The target is nuclear transport factor 2A.

Target sequence: MDPDAVAKAFVEHYYSTFDANRPGLVSLYQEGSMLTFEGQKIQGSQNIVAKLTGLPFQQCKHNITTVDCQPSGPAGGMLVFVSGNLQLAGEQHALKFSQMFHLISNQGNYYVFNDIFRLNYA

Starting nanobody, numbered sequentially rather than by an antibody scheme: QLQLVESGGGLVQAGGSMRLSCAASGSTPNGPRGWHRQAPGKQRELVAAISSDSTSYDDSVKGRFTISRDNTKNTVYLQMNSLKVEDTAVYYCARLFTLSGREGGYWGQGTQVTVSS

Backbone model:
Amino acid sequence: MDPDAVAKAFVEHYYSTFDANRPGLVSLYQEGSMLTFEGQKIQGSQNIVAKLTGLPFQQCKHNITTVDCQPSGPAGGMLVFVSGNLQLAGEQHALKFSQMFHLISNQGNYYVFNDIFRLNYA
Amino acid sequence: QLQLVESGGGLVQAGGSMRLSCAASGSTPNGPRGWHRQAPGKQRELVAAISSDSTSYDDSVKGRFTISRDNTKNTVYLQMNSLKVEDTAVYYCARLFTLSGREGGYWGQGTQVTVSS
């Protein structure tokens, strides 16, 4: 499989789900998954989605600028690095962000094992 | 809550063609999908994937297999041309991005494809 094609499909799915229905993200994570959100570490699919649904905004739009992908060893895993802008409803200026996903392959299925989100201050 | 059902398998001579179908029902029937296959004694492998904007193929089937979908029927297809004996396997349709590799309900029963020489 072409890693760039898989990464692109994942990024499309992740952010469209985030922007439309954040609870739907729970199926992308597992109990061993970890999110670091602006330095806060959260483990487990339910805890991760609870963090994301509890963020202090309701409607948002992620506009993706770049997607980079590398294989993460011989077992079919992938590192996906994303940059873009997060537009929050009611805010005049979009927030610049970066996000890294480590996708693990299990017999052709992919799920998020690691997730790091950062707002870009400068 | 999402249900996926494979169909369209059977016996076909080498060099022949066959189209598999994966009908989705329940919630969110139009997400990214993959066709996987498992030959006897081998591990399941992803052979084709489709998202909203793109398709991707394993090198062993590139140029011979085409994945497509019809959102009005909530169905994903795998058109298999120029079939070879080594394409013999049970074929499964699944969500491409899943919670884990243990969601047996999302693998379905599969559909057997047997290619004879």
């Amino acid at each position: 499989m072409d890693p760039d094609a898989v990464a692109k499909a994942f990024v499309e799915h992740y952010y469209s789900t985030f922007d439309a229905n954040r609870p739907g993200l729970v199926s992308l994570y597992q109990e061993g998954s970890m999110l670091t959100f602006e330095g806060q570490k959260i483990q487990g699919s339910q805890n991760i989605v609870a963090k994301l649904t509890g963020l202090p905004f309701q409607q948002c739009k992620h506009n993706i600028t770049t997607v980079d992908c590398q294989p993460s060893g011989p077992a079919g895993g992938m590192l996906v690095f994303v940059s873009g802008n997060l537009q929050l409803a009611g805010e005049q200026h979009a927030l610049k962000f970066s996000q890294m996903f480590h996708l693990i392959s299990n017999q052709g299925n992919y799920y998020v094992f690691n997730d790091i989100f950062r707002l870009n201050y400068a | 809550q999402l249900q996926l059902v494979e169909s369209g398998g059977g016996l076909v001579q080498a060099g022949g063609s066959m189209r598999l179908s994966c009908a989705a029902s329940g919630s969110t029937p139009n997400g990214p999908r993959g066709w996987h296959r498992q030959a006897p004694g081998k591990q399941r492998e992803l052979v084709a994937a489709i998202s909203s904007d793109s398709t991707s193929y394993d090198d062993s089937v590139k140029g011979r297999f085409t994945i497509s979908r019809d959102n009005t029927k909530n169905t994903v297809y795998l058109q298999m041309n120029s079939l070879k004996v080594e394409d013999t396997a049970v074929y499964y349709c699944a969500r491409l991005f899943t919670l884990s590799g243990r969601e047996g309900g999302y693998w379905g029963q599969g559909t057997q494809v047997t290619v004879s020489s």

All structures and effects on binding described here are computed predictions, not measurements.

## Candidate 1

Gain, loss or no change from L99S in the binder's CDR3?

Result: A large predicted gain. L99 makes a backbone-to-backbone hydrogen bond with target S27 and rests against target S27 and Y29. Serine keeps that bond, adds side-chain hydrogen bonds to the backbone of both residues, and sits against target Y29, Q30 and Y111. The hydroxyl probably satisfies backbone groups that leucine can only cover. This candidate becomes the template, the design on which further mutations are made.

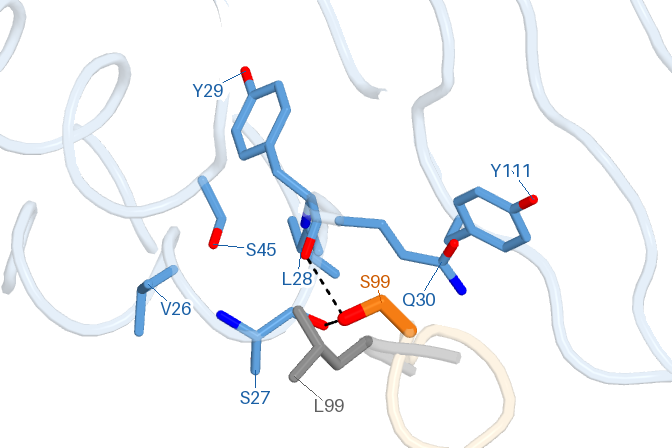
L99S among target S27, Y29, Q30 and Y111, with the old side chain gray, the new one orange and target residues blue. Only one of the repeated predictions is pictured each time, with dashes for its possible hydrogen bonds; the discussion ignores those that don't recur across predictions.

## Candidate 2

How would you describe the impact of F97A and S99I, both in CDR3?

Result: Strongly negative, the prediction says. In the template, F97 nestles among target V6, A9, F10, H13 and Y110, a largely hydrophobic patch. Alanine lacks the ring to fill it, and isoleucine lacks the hydroxyl of S99. The binder can no longer be placed reliably, and either mutation could be responsible.

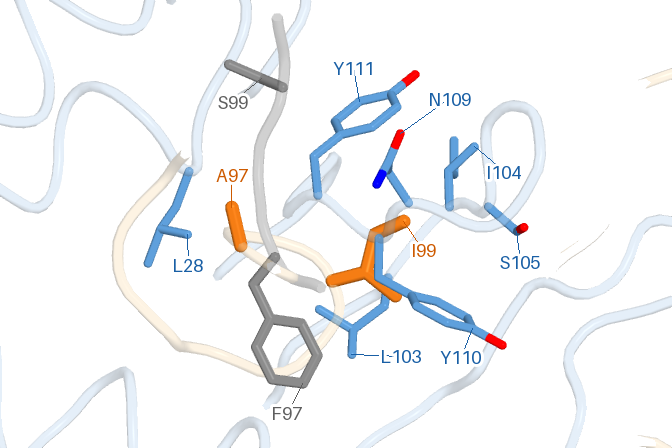
S99I and F97A laid onto the template's pose, with target L28, N109, Y110 and Y111.

## Candidate 3

Would S52N with D58M, both in CDR2, be a step backward for this binder?

Result: No, in predicted binding it is more like standing still. Asparagine keeps the hydrogen bond that S52 makes to target E12, so either polar side chain seems to serve. Binder position 58 only grazes target M1, before and after. Neither mutation is kept.

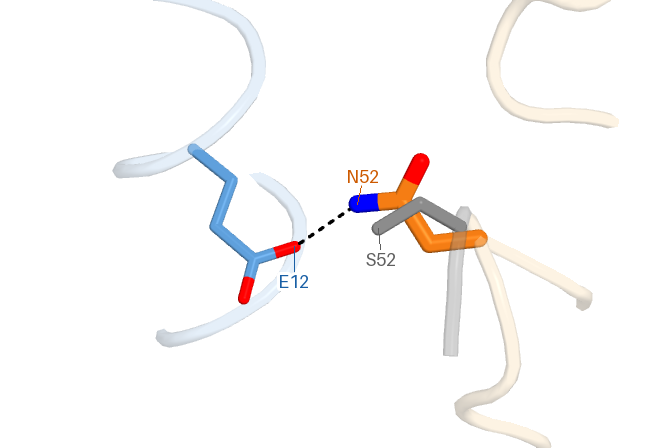
S52N beside target E12.

## Candidate 4

Gain, loss or no change from P32L in CDR1 with S99Y in CDR3?

Result: A large predicted loss. Binder P32 normally leans on target H13, while S99 bonds to the backbone of target S27 and Y29. Leucine gives up proline's rigidity, and tyrosine carries its hydroxyl much farther out than serine does. Both are plausible causes, but the candidate has no dependable modelled complex to check them against.

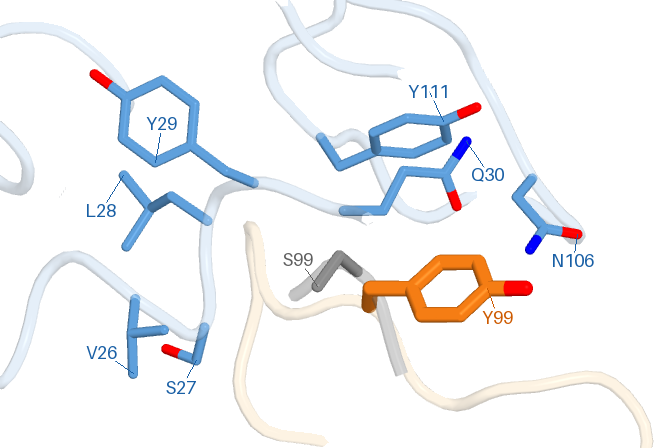
S99Y near target S27, Y29, Q30 and Y111.

## Candidate 5

What impact do the CDR2 mutations S51R and Y57V have on binding?

Result: A very negative one is predicted. In the template, S51 lies against A9 on a target helix, and Y57 just brushes target M1. A long, charged arginine may not fit so near the helix. That is only an inference, since the binder's placement becomes uncertain and Y57V could contribute.

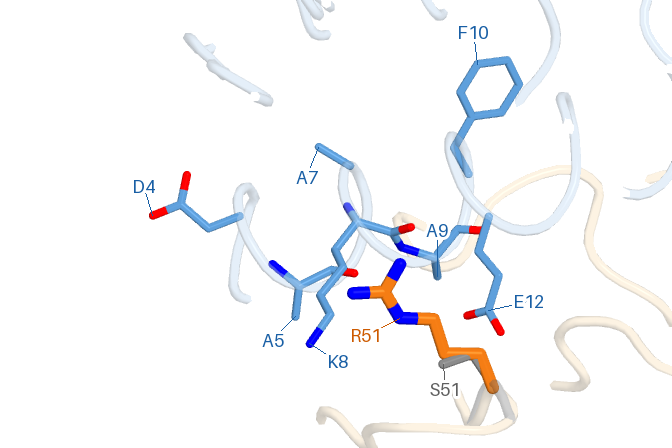
S51R overlaid on the template's pose, near target A5, K8, A9 and E12.

## Candidate 6

Would D58M alone set this binder back?

Result: No, predicted binding stays about level. Aspartate and methionine at this CDR2 position both make only glancing contact with target M1. Trading a negative charge for a hydrophobic chain probably matters little this far out on the rim. The template keeps D58.

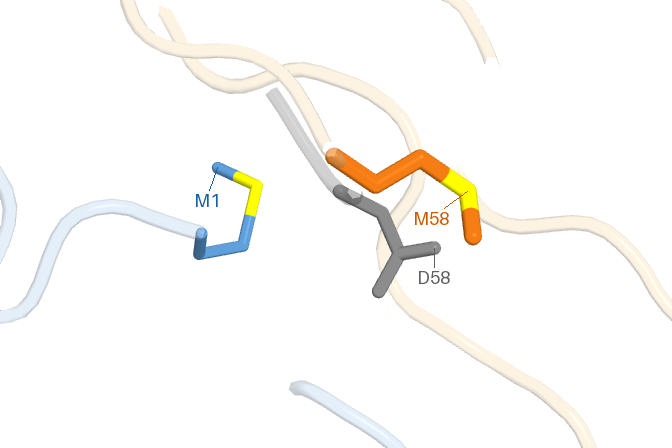
D58M next to target M1.

## Candidate 7

Gain, loss or no change from S56V in CDR2 with L96Y in CDR3?

Result: A heavy loss in computed binding. Binder S56 only skims target M1, D2 and A5, whereas L96 lies against Y110 on a target strand and shares a backbone hydrogen bond with it. A bulky tyrosine could disturb that pairing. No trustworthy pose emerges, however, and the two mutations cannot be separated here.

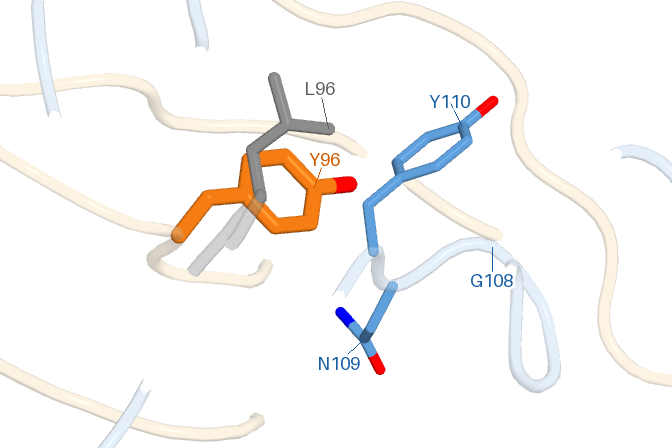
L96Y superimposed on the template's pose, with target G108, N109 and Y110.

## Candidate 8

How would you describe the impact of P32Y in CDR1 with S51W in CDR2?

Result: Severely negative, as modelled. Binder P32 and S51 are compact residues facing target H13 and A9, one helical turn apart. Large aromatic rings here may hold the binder away from the helix, though the prediction settles on no clear arrangement that would show it. The template still carries only L99S.

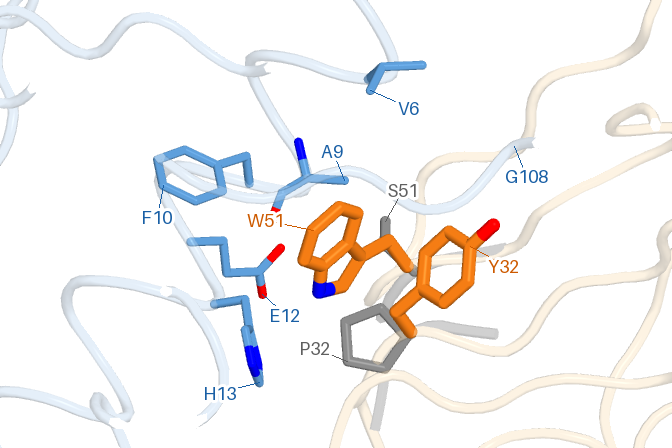
S51W and P32Y laid onto the template's pose, facing target A9, E12 and H13.

## Candidate 9

Would S56Y in CDR2 be a step backward?

Result: Yes, predicted binding worsens sharply. Serine makes only faint contact with target M1, D2 and A5, yet tyrosine alone is enough to leave the binder without a reliable pose. Its broad, rigid ring probably fits poorly against the start of the target chain. A position with little contact is not necessarily free to take any residue.

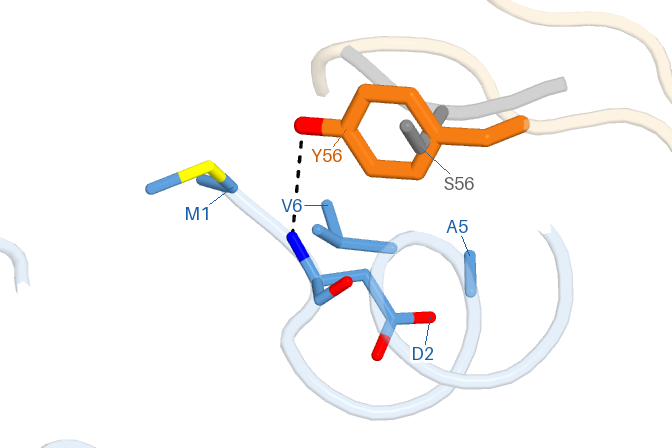
S56Y beside target M1, D2, A5 and V6.

## Candidate 10

Gain, loss or no change from Y57V in CDR2 with F97I in CDR3?

Result: A predicted loss. At binder position 97, isoleucine still meets target F10 and H13 and reaches L28, but gives up target V6, A9 and Y110. Binder position 57 stays marginal to target M1. New hydrogen bonds from binder S51 to target E12, and from binder D58 to the backbone of target M1, do not compensate. The missing phenyl ring is the likelier cause, though it is not tested alone.

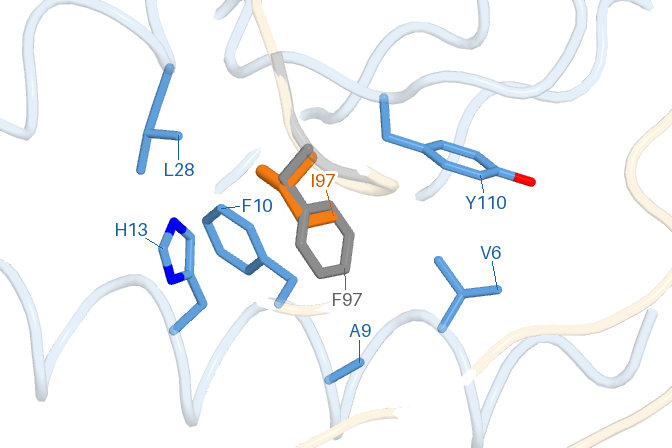
F97I among target V6, A9, F10, H13, L28 and Y110.

## Candidate 11

What is the impact of T28S in CDR1 with A94S in CDR3?

Result: Positive, by the prediction. Binder A94 hardly reaches target N109, while serine adds a hydroxyl that hydrogen-bonds to it at little cost in bulk. Binder position 28 has no lasting target contact in either form. The contacts point to A94S, although an indirect effect of T28S cannot be excluded. Both mutations join L99S in the template.

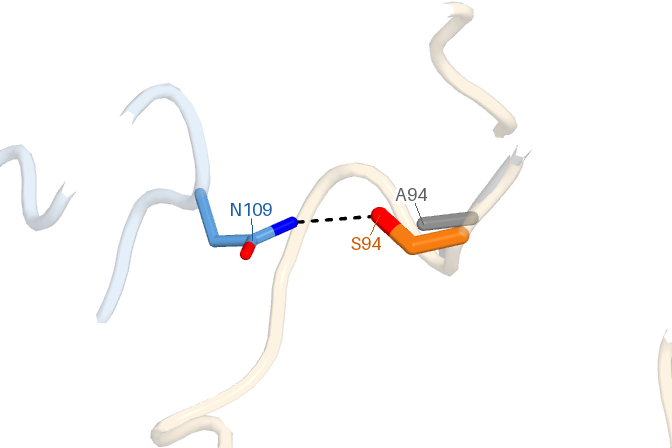
A94S next to target N109.

## Candidate 12

Would S51V in CDR2 with L96I in CDR3 be a step backward?

Result: Yes, modelled binding is far worse. Valine extends the contact of binder position 51 from target A9 to E12 and H13. Isoleucine keeps the backbone bond to target Y110 but loses leucine's packing against it.

Elsewhere, binder S52 loses its bond to target E12, and binder R44 and L46 come away from target Q107 and G108. Binder S54 and D58 gain bonds to target E12 and the M1 backbone, respectively. Both new side chains branch close to the backbone, which may nudge the whole interface out of place.

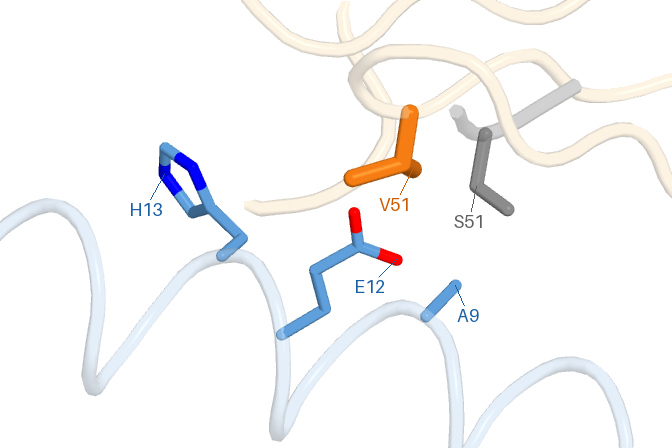
S51V facing target A9, E12 and H13.

## Candidate 13

Gain, loss or no change from S51H in CDR2 with S99W in CDR3?

Result: A large loss is expected. Tryptophan keeps the backbone bond to target S27 and contact with target Q30 and Y111, but serine's side-chain bonds to target S27 and Y29 disappear. Binder H51 touches target E12 as well as A9, while binder S52 loses its bond to E12 and binder L96 stops packing against target Y110. Binder D53 is no longer near the like charge of target E12, but the lost contacts apparently outweigh that relief. Neither mutation can be singled out.

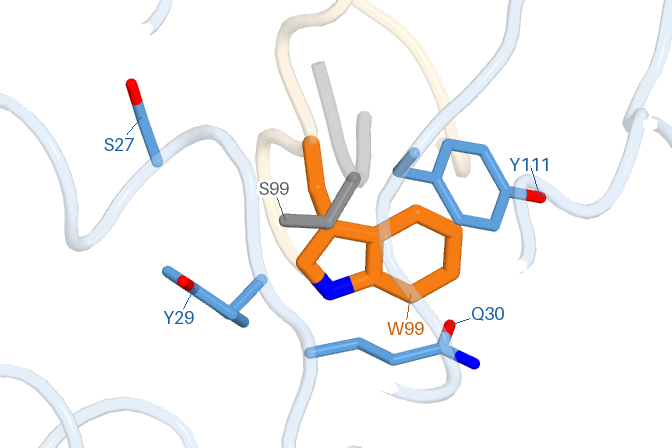
S99W with target S27, Y29, Q30 and Y111.

## Candidate 14

How would you describe the impact of S56M in CDR2 with S99H in CDR3?

Result: Positive, most likely, going by the prediction. Where binder S56 only brushes the target, methionine lies against target M1, A5 and V6. Its flexible chain may adapt to this hydrophobic surface in a way tyrosine cannot. Histidine preserves the bonds of S99 to the backbone of target S27 and Y29 and adds packing against S27, suggesting that hydrogen bonding matters more here than small size.

Binder S51 loses its contact with target A9. Both mutations enter the template, with their separate shares of the gain unknown.

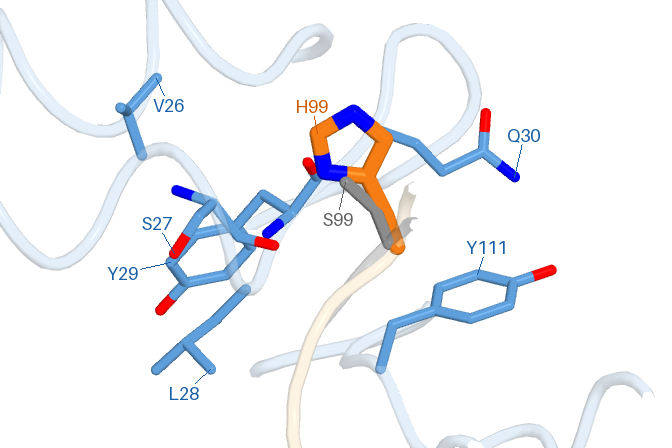
S99H among target S27, Y29, Q30 and Y111.

## Candidate 15

Would P32L in CDR1 with Y57S in CDR2 set the binder back?

Result: Yes, predicted binding falls steeply. The mutations remove the proline resting on target H13 and a tyrosine that scarcely meets target M1, and no credible complex results. Either residue might help shape its loop. Every candidate altering binder position 32 or 57 ranks lower, but always with a second mutation present.

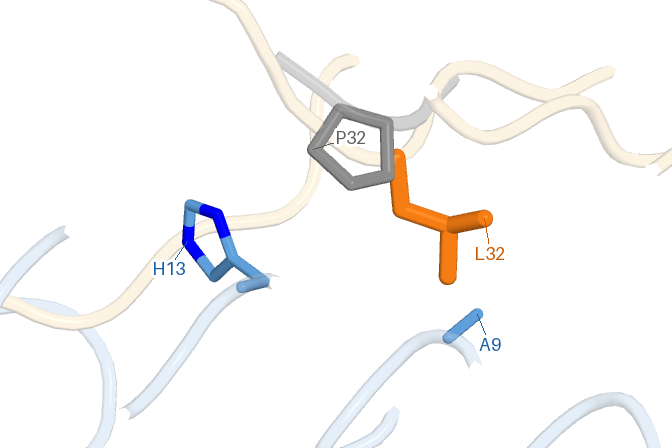
P32L overlaid on the template's pose, near target A9 and H13.

## Candidate 16

Gain, loss or no change from F97L and H99I in CDR3?

Result: A large computed loss. Leucine is hydrophobic but lacks the flat ring that F97 sets among target V6, A9, F10, H13 and Y110. Isoleucine's side chain cannot replace histidine's hydrogen bonds to the target backbone. Both contacts may suffer, though the pose is too uncertain to tell.

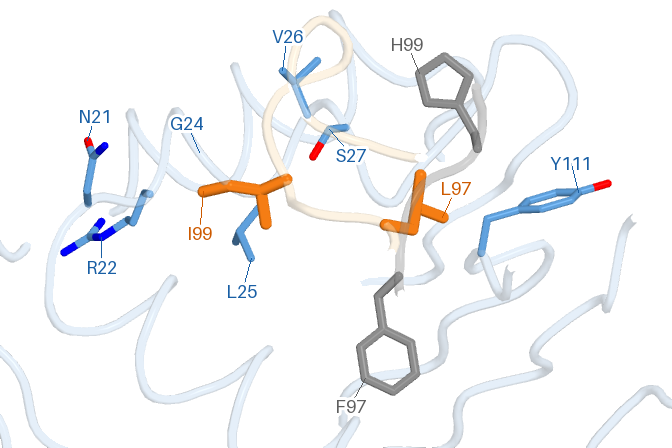
F97L and H99I laid onto the template's pose, with target V26, S27 and Y111.

## Candidate 17

What impact do Y57A in CDR2 and S94Q in CDR3 have?

Result: A negative one, as predicted. Glutamine loses the hydrogen bond that S94 makes to target N109, while binder position 57 remains peripheral to target M1. Binder L96 and F97 both lose their packing against target Y110, and L96 its backbone bond too.

New bonds from binder S51, F97 and T98 to target E12, N109 and S27, respectively, do not make up the difference. The longer glutamine may shift CDR3 along the target strand, though Y57A could also play a part.

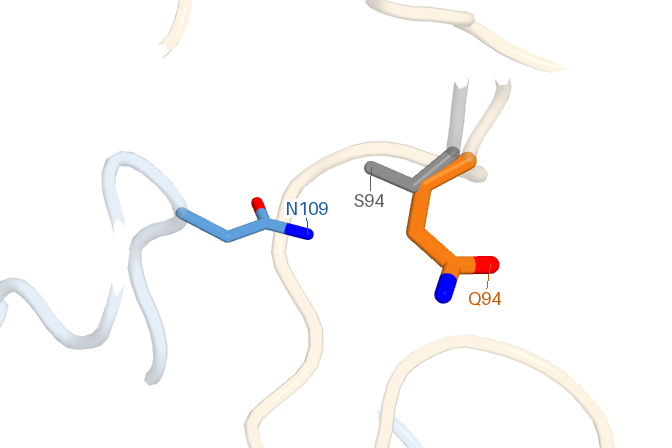
S94Q beside target N109.

## Candidate 18

Would L96F in CDR3 be a step backward for this binder?

Result: Yes, binding is predicted to worsen greatly. Leucine combines packing and a backbone bond with target Y110, whereas phenylalanine leaves the binder with no well-defined placement. This single mutation shows that hydrophobicity is not enough. Together with the candidates containing L96Y and L96I, it suggests that leucine's particular shape suits this spot. The template is unchanged.

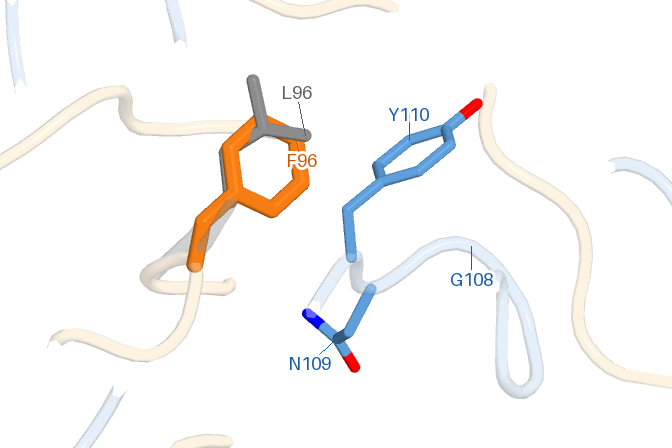
L96F superimposed on the template's pose, with target G108, N109 and Y110.

## Which design ranks highest?

Candidate 14 does, with a confidently modelled interface and far better predicted binding than the start. It differs from the starting nanobody by T28S, S56M, A94S and L99H.

Final sequence: QLQLVESGGGLVQAGGSMRLSCAASGSSPNGPRGWHRQAPGKQRELVAAISSDSTMYDDSVKGRFTISRDNTKNTVYLQMNSLKVEDTAVYYCSRLFTHSGREGGYWGQGTQVTVSS

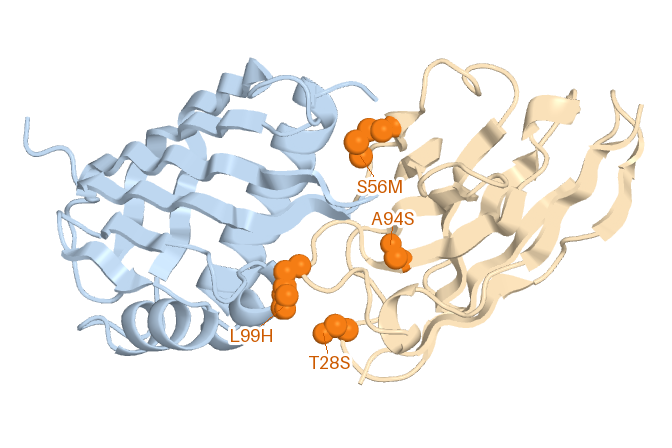
The whole final complex, with the target pale blue, the binder pale orange and side chains that differ from the start as orange spheres.

## What does this target want from a binder?

The predictions favor an interface carried by CDR3. Binder L96 and T98 pair their backbones with target Y110, and aromatic F97 fills the patch between that residue and the helix bearing target V6, A9, F10 and H13. Binder position 99 does best with serine or histidine, which can bond to the backbone of target S27 and Y29. At binder position 94, a small hydroxyl side chain suits target N109.

Around this core, they favor flexible, hydrophobic M56 against target M1, A5 and V6, compact P32 against target H13, and serine or asparagine at position 52 for target E12. The binder's framework adds support through H36, R44, L46 and W107 around target Q107 to N109.

The clearest things to avoid are tyrosine at binder position 56 and phenylalanine at 96, each sharply lowering predicted binding by itself. Paired mutations also argue, less directly, against enlarging S51 or S94, replacing P32, Y57 or F97, and putting isoleucine, tyrosine or tryptophan at position 99 of the binder.